Designing a nanobody against a CSD domain-containing protein

The target is a CSD domain-containing protein from Actinomycetota: MNGNVAEFDEAKGYGTVRTDDGRDLFFHCTRIADGSRTIAVGVNVEFEVVPGHNGRWEAIDICPC

The starting nanobody, numbered sequentially rather than by an antibody scheme, is: QVQLVETGGGLVQAGGSLRLSCAASGNTFSIFLVGWYRQAPGKQRELVAAIFSEGYIYYADSVQGRFTISRDNAKNAVYLQMNSLTPEDTAVYFCNAELWGPGSSYPTEDYWGQGTQVTVSS

Folding the sequences together gives this model.
Amino acid sequence: MNGNVAEFDEAKGYGTVRTDDGRDLFFHCTRIADGSRTIAVGVNVEFEVVPGHNGRWEAIDICPC
Amino acid sequence: QVQLVETGGGLVQAGGSLRLSCAASGNTFSIFLVGWYRQAPGKQRELVAAIFSEGYIYYADSVQGRFTISRDNAKNAVYLQMNSLTPEDTAVYFCNAELWGPGSSYPTEDYWGQGTQVTVSS
């Protein structure tokens, strides 16, 4: 799936990606594909989508492209 | 405002195939994803597969490689092709449509079909 980083709280280690059709998905910084645990807000990304522990869909394998 | 109707359930022998259909009607343009769920007797309902409005597809590990989800936008229908069925696939299968508002991280509404029984005999 394609989108961009909409929000990232580096101190808390989580954020949201926005899909191309304007919906937001939660992500944890451990799911950033390069292992850096940081990502710039506004960058274009590719990612996978999985069901999360709290009944919401989450983004994983987040890769700047 | 969305109605879902499942069809295609039935009795099949182990190793057989079934194709489920989920026909959507009403205000379908806000559907962000359609998911297939199943519930076996004495078990909790579990997600089997989902297809997102952008075409992204998710499968549960238990069905990966055996089940295929697809969509026909002209018919507002989502399909689940189930191959290599085993008795452990016996369940009531439900389709669910999740409607997400712009900028939302959660569905604002979701709708369920009535369910269709799939029974796999040995």
């Amino acid at each position: 799936m394609n989108g961009n980083v909409a929000e990232f709280d580096e101190a808390k280690g989580y954020g949201t990606v926005r899909t191309d059709d304007g919906r937001d998905l939660f992500f944890h910084c451990t799911r950033i594909a390069d292992g850096s645990r940081t990502i710039a807000v506004g960058v274009n990304v590719e990612f996978e989508v999985v069901p999360g522990h709290n009944g919401r869909w989450e983004a994983i394998d987040i890769c700047p492209c | 405002q969305v109605q879902l109707v499942e069809t295609g359930g039935g009795l099949v022998q182990a190793g057989g195939s079934l194709r489920l259909s989920c026909a959507a009607s009403g205000n379908t343009f806000s559907i962000f994803l359609v998911g297939w769920y199943r519930q076996a007797p004495g078990k909790q309902r579990e997600l089997v597969a989902a297809i997102f409005s952008e075409g992204y597809i998710y499968y549960a590990d238990s069905v990966q490689g055996r089940f295929t989800i697809s969509r026909d936008n002209a018919k507002n229908a989502v399909y689940l092709q189930m191959n290599s069925l085993t008795p452990e696939d016996t369940a009531v299968y439900f389709c669910n449509a999740e409607l997400w508002g712009p900028g939302s991280s959660y569905p604002t509404e979701d709708y369920w079909g009535q369910g269709t029984q799939v029974t796999v005999s040995s």

All structures and binding effects described here are computed, not measured in a laboratory.

Suppose someone claims that F32Y with P102L improves on the starting nanobody. Do you agree? The prediction does: this mutant binds better. In the binder's CDR1 loop, F32 lies against the target's D21 and R23, whereas Y32 keeps only R23. In CDR3, P102 merely grazes the target's G22, but L102 rests against R23. Extra packing around that arginine may explain the gain, though neither mutation is tested alone. This mutant becomes the working design.

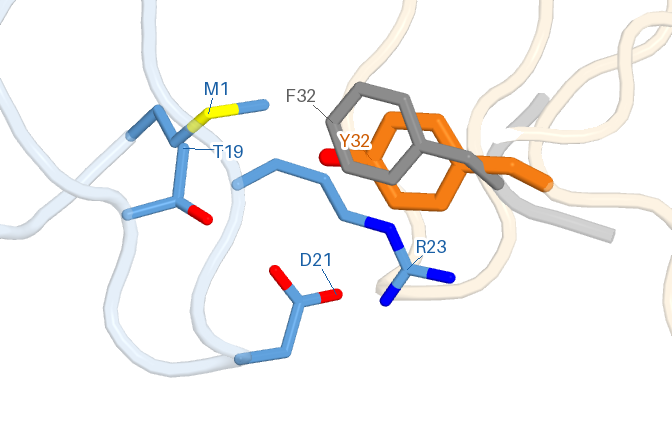
F32Y is shown with the old side chain in gray, the new one in orange, and target residues M1, T19, D21 and R23 in blue. Here and below, any dashes link polar atoms that lie close in one sampled model; the text follows the consensus of the predictions, so the two can differ.

Do Y56R and Y58I make the binder less effective? Yes, far less, according to the prediction. In CDR2, Y56 touches the target's M1, E48 and V49, hydrogen bonding to E48 and the V49 backbone, while Y58 covers the target's V50, P51 and W57. The mutant cannot be placed reliably on the target. Arginine might seem a natural partner for E48, but the broad tyrosine rings probably suit this largely nonpolar patch better. Both tyrosines stay.

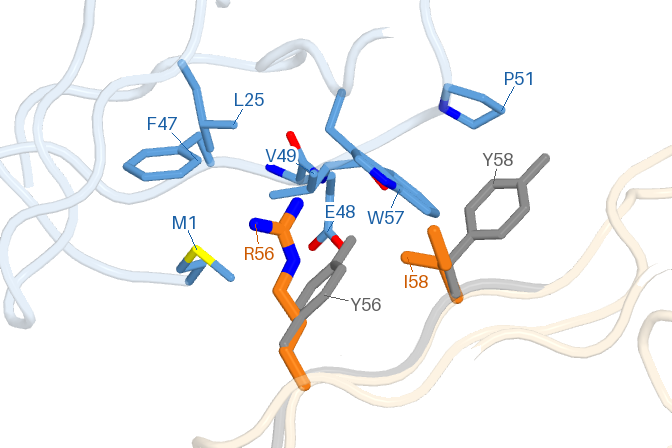
Y56R and Y58I are laid onto the earlier design's pose, beside target residues M1, E48, V49, P51 and W57.

After Y32D and E54V, does the binder hold the target more or less tightly? Less tightly, the modelling suggests. D32 forms a salt bridge with the target's R23, and V54 removes a negative charge near the target's D21 and packs there instead. However, binder positions 52 and 54 lose touch with the target's M1, and the binder's W100 loses its backbone hydrogen bond to R23. Those losses may outweigh the better charge pairing, and neither mutation is kept.

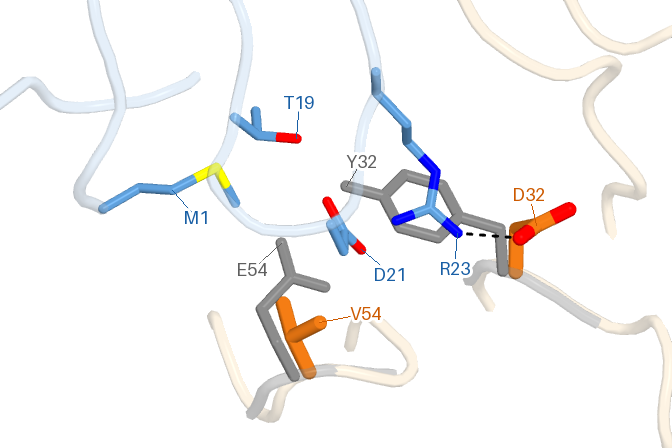
E54V and Y32D appear with target residues M1, T19, D21 and R23.

What do A50G and F52Y do to binding? They are predicted to weaken it greatly. Both original CDR2 residues lean on the target's W57, and F52 also meets the target's M1 and V49. No dependable pose emerges for the mutant. Glycine removes a methyl group and tyrosine adds a polar hydroxyl, either of which could disturb a snug hydrophobic fit. The working design stands.

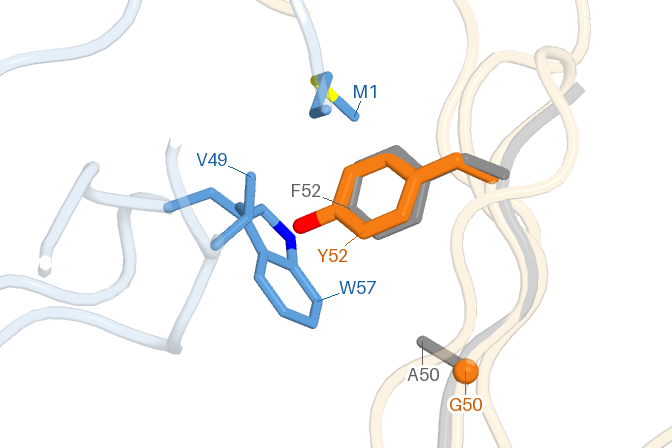
F52Y and A50G are overlaid on the earlier design's pose, with target residues M1, V49 and W57.

Where does Y32R with G103S belong: stronger binder, weaker binder or no change? It is predicted to be a much weaker binder, and its placement is uncertain. R32 would bring a positive charge to where Y32 meets the target's positive R23. The binder's G103 makes a backbone-to-backbone hydrogen bond with the target's G22, a close approach that may depend on having no side chain. Both mutations are dropped.

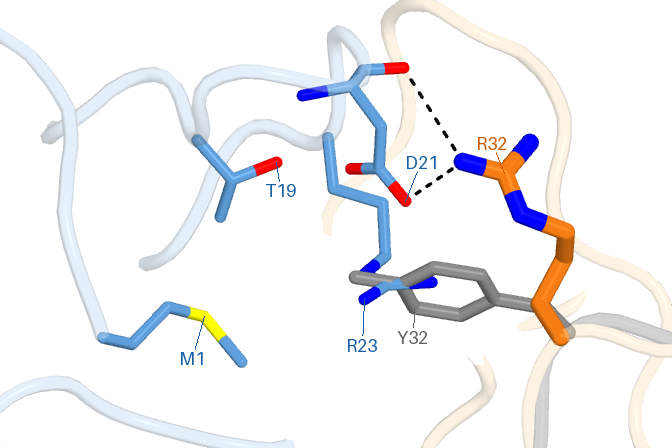
Y32R is shown near target residues M1, T19, D21 and R23.

Would you agree that Y32D with S105Y makes a better binder than the working design? The prediction disagrees: it binds far worse and has no trustworthy pose. Aspartate again replaces the ring beside the target's R23, while a bulky tyrosine replaces a serine that only brushes the target's D24 and R56. The earlier Y32D mutant suffers less, so crowding at binder position 105 is plausible, although that mutant also carries E54V. Nothing is carried forward.

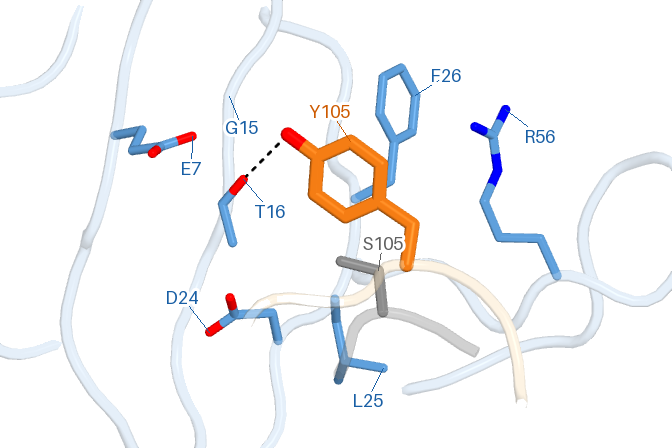
S105Y appears among target residues including D24, L25, F26 and R56.

Is the binder less effective with Y58N and Y106W? Yes, predicted binding falls sharply, and the nanobody settles in a different pose. In the working design, Y58 lies on the target's V50, P51 and W57, and Y106 on its R56. Now N58 touches the target's K12 and hydrogen bonds to its R37 and A11 backbone, while W106 meets its E7, Y14 and T16. These new contacts apparently cannot replace the original fit, so the mutant is set aside.

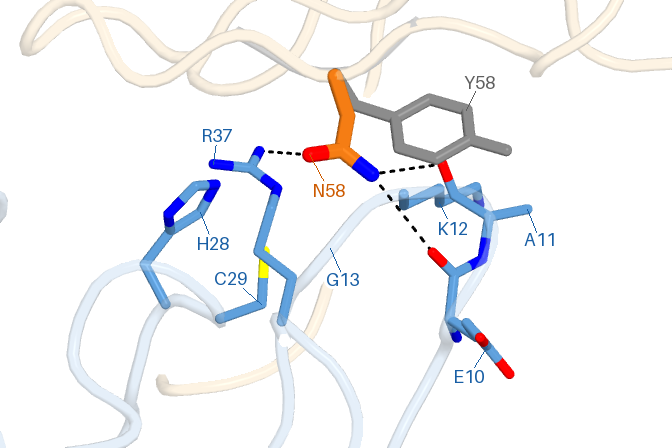
Y58N is shown with target residues A11, K12 and R37, with the earlier binder laid onto the mutant's pose.

With Y58L and G103L, is the target bound more or less avidly? Much less avidly, by prediction, and no clear binding arrangement is found. Leucine keeps binder position 58 hydrophobic but lacks the flat ring that lies against the target's P51 and W57. At position 103 it adds bulk where the binder's backbone pairs with the target's G22. Either could be responsible, and neither is retained.

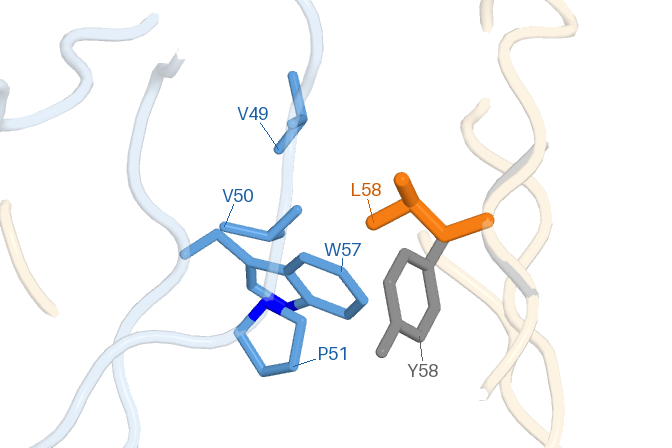
Y58L is laid onto the earlier design's pose, next to target residues V49, V50, P51 and W57.

How do G103A and Y106L affect binding? They weaken it severely in the model. A103 loses glycine's backbone hydrogen bond to the target's G22 and only skims its R18 and D24. L106 finds no lasting contact where tyrosine rests on the target's R56, and the binder's Y32 also comes away from R23. Even a methyl group may be too much at position 103, but the missing ring could matter equally. The working design is unchanged.

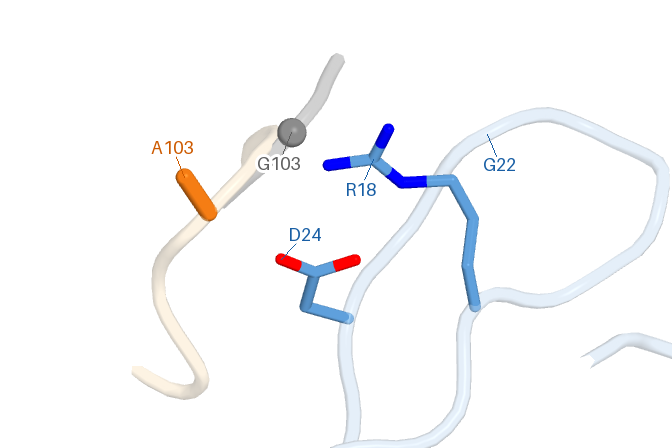
G103A appears with target residues R18, G22 and D24.

Would you sort F52V with W100L as stronger, weaker or unchanged? Far weaker is the predicted answer, with no reliable pose. The binder's F52 contacts the target's M1, V49 and W57. Its W100 spans the target's R23, L25 and W57 and hydrogen bonds to R23 through its own backbone. Both replacements are hydrophobic but smaller, so they probably leave this surface poorly covered. The aromatic residues remain.

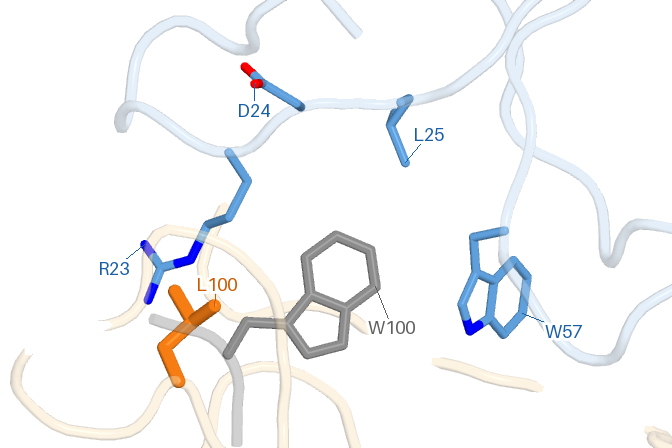
W100L is overlaid on the earlier design's pose, with target residues R23, D24, L25 and W57.

Consider the claim that L33I with E98Y improves the binder. Does it hold? No, predicted binding is far worse. The binder's L33 presses against the target's W57, and its E98 hydrogen bonds to that same tryptophan. Isoleucine branches closer to the backbone, and tyrosine replaces a carboxylate with a large ring. Either might spoil the fit around W57, though the mutant's pose is too uncertain to tell. Both are discarded.

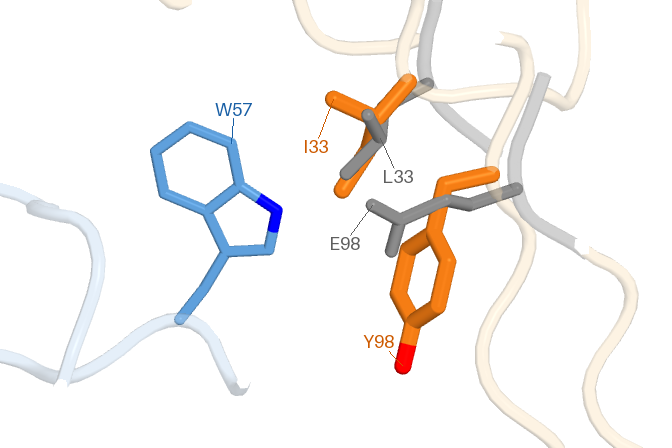
E98Y and L33I are shown with the target's W57.

Does pairing Y56R with S105N render the binder less effective? Yes, it is expected to be much less effective, and it finds no convincing position on the target. S105 has only glancing contact with the target's D24 and R56, whereas Y56 both packs and hydrogen bonds at its E48 and V49. Both Y56R mutants fare badly, which casts suspicion on losing the tyrosine without isolating it. This pair is also left behind.

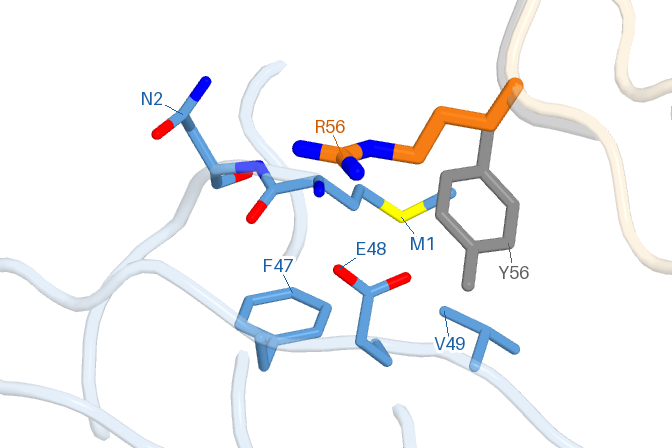
Y56R is laid onto the earlier design's pose, near target residues M1, E48 and V49.

After F29S and Y32F, is the binder's grip tighter or looser? Looser, the prediction indicates. Neither F29 nor S29 makes steady contact with the target, and either ring at binder position 32 lies against the target's R23, so the contacts do not explain the decline. The working design keeps F29 and Y32.

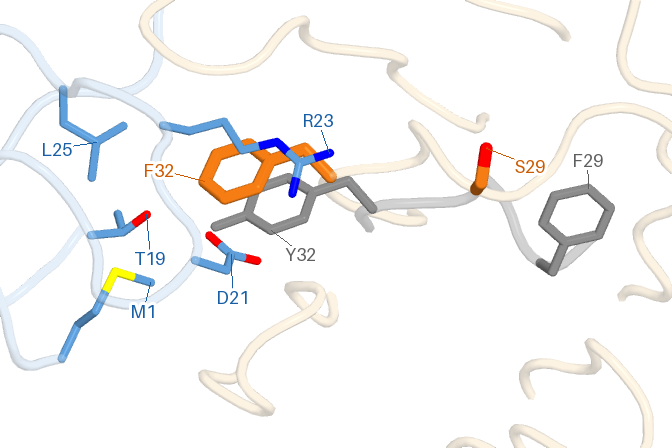
Y32F and F29S appear with target residues M1, T19, D21, R23 and L25.

What happens to binding with E54D and Y56D? It is computed to weaken drastically, leaving no well-defined pose. D54 shortens a side chain that touches the target's M1 while keeping the negative charge that sits near its D21. D56 replaces a hydrogen-bonding ring with another acid, close to where the target presents E48. Lost packing and charge repulsion are both plausible causes, and neither mutation is adopted.

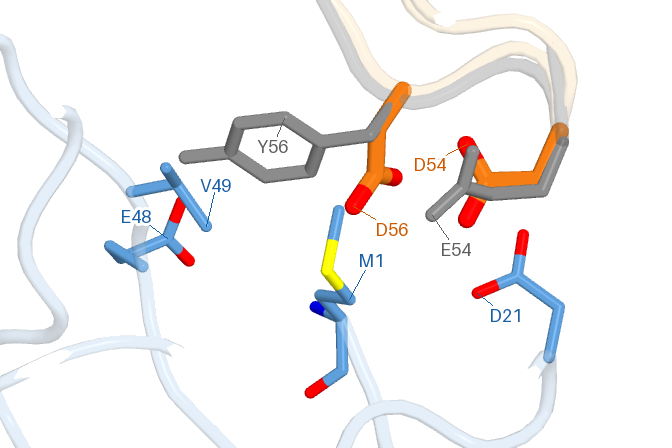
Y56D and E54D are overlaid on the earlier design's pose, with target residues M1, D21, E48 and V49.

Which bin suits E54F with Y106D: stronger, weaker or no change? The prediction puts it under weaker, by a wide margin. F54 sheds the negative charge and contacts the target's M1 and D21, and the binder's Y32 gains a hydrogen bond to D21. Yet the binder's F52 loses M1, and D106 hardly reaches the target's R56 despite their opposite charges. That arginine may be better served by a ring lying against it. The mutant is not kept.

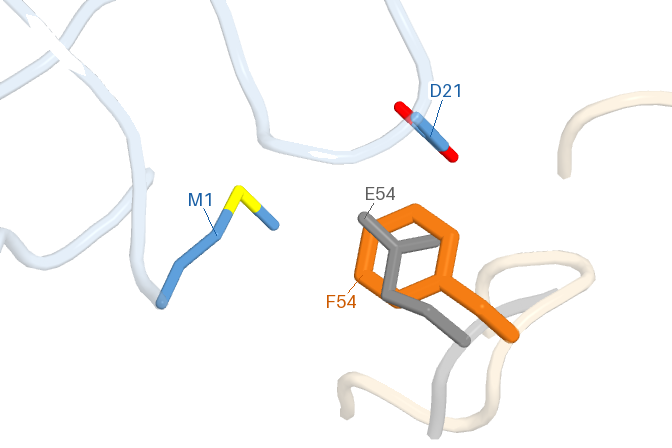
E54F is shown beside target residues M1 and D21.

Agree or disagree: S30G with D110E binds better than the working design? Agree, it is predicted to bind better. S30 has no steady target contact and G30 only brushes the target's R23, while neither acid at binder position 110 engages the target consistently. Such contacts explain little, though an effect on loop shape is possible. Both mutations join the working design.

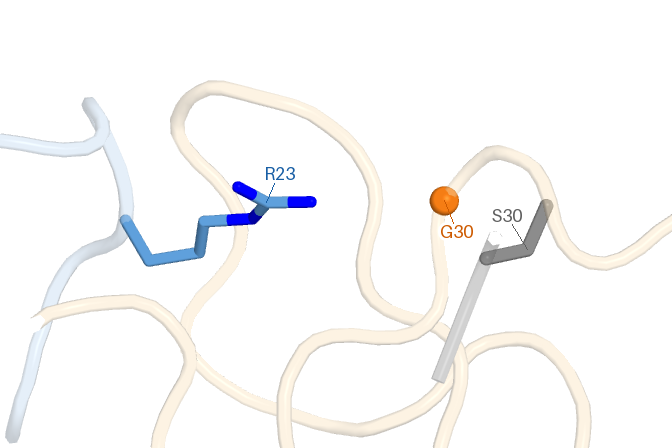
S30G appears with the target's R23.

Do F29L and I57A leave the binder less effective? No, the prediction makes it more effective. Neither position 29 in CDR1 nor position 57 in CDR2 holds a lasting target contact before or after, so any benefit is presumably indirect, perhaps through the positioning of nearby binder residues. Both mutations are carried forward.

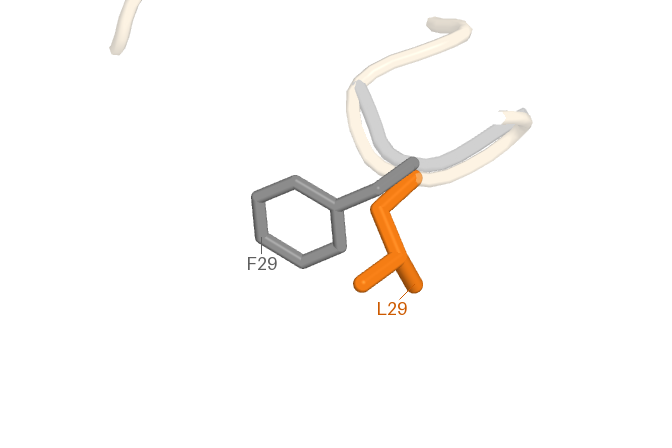
F29L is shown, with no target residue close enough to be drawn.

This last mutant is the best design overall, combining F29L, S30G, F32Y, I57A, P102L and D110E. It is predicted to bind far better than the starting nanobody, and its interface is modelled with confidence. In it, the binder's Y32 and E54 both hydrogen bond to the target's T19, and L102 lies against the target's G22 and R23.

The final sequence is: QVQLVETGGGLVQAGGSLRLSCAASGNTLGIYLVGWYRQAPGKQRELVAAIFSEGYAYYADSVQGRFTISRDNAKNAVYLQMNSLTPEDTAVYFCNAELWGLGSSYPTEEYWGQGTQVTVSS

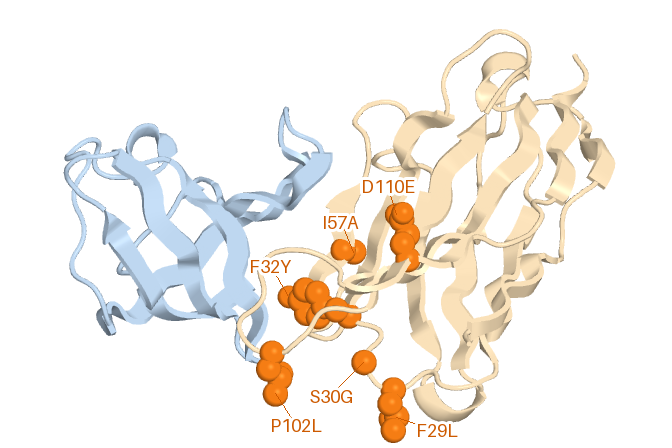
The whole final complex shows the target in pale blue, the binder in pale orange, and side chains that differ from the start as orange spheres.

The predictions favor a binder that surrounds the target's W57 with close-fitting nonpolar side chains: leucines at 33 and 47, a small alanine at 50, and aromatic rings at 52, 58 and 100. They also favor Y56 for packing and hydrogen bonding at the target's E48 and V49, and Y106 against its R56. Around the target's R23, the preferred set is Y32, W100 and L102. The binder's G103 and S104 pair their backbones with the target's G22 and D24, and its S53 hydrogen bonds to D21.

Because the mutations come in pairs, lessons about single positions remain inferences. Still, the predictions argue against shrinking the interface aromatics, trading them for charged residues even when an opposite charge is nearby, or adding a side chain at binder position 103. They favor preserving the central contacts and making modest changes at the edge of the interface and beyond it.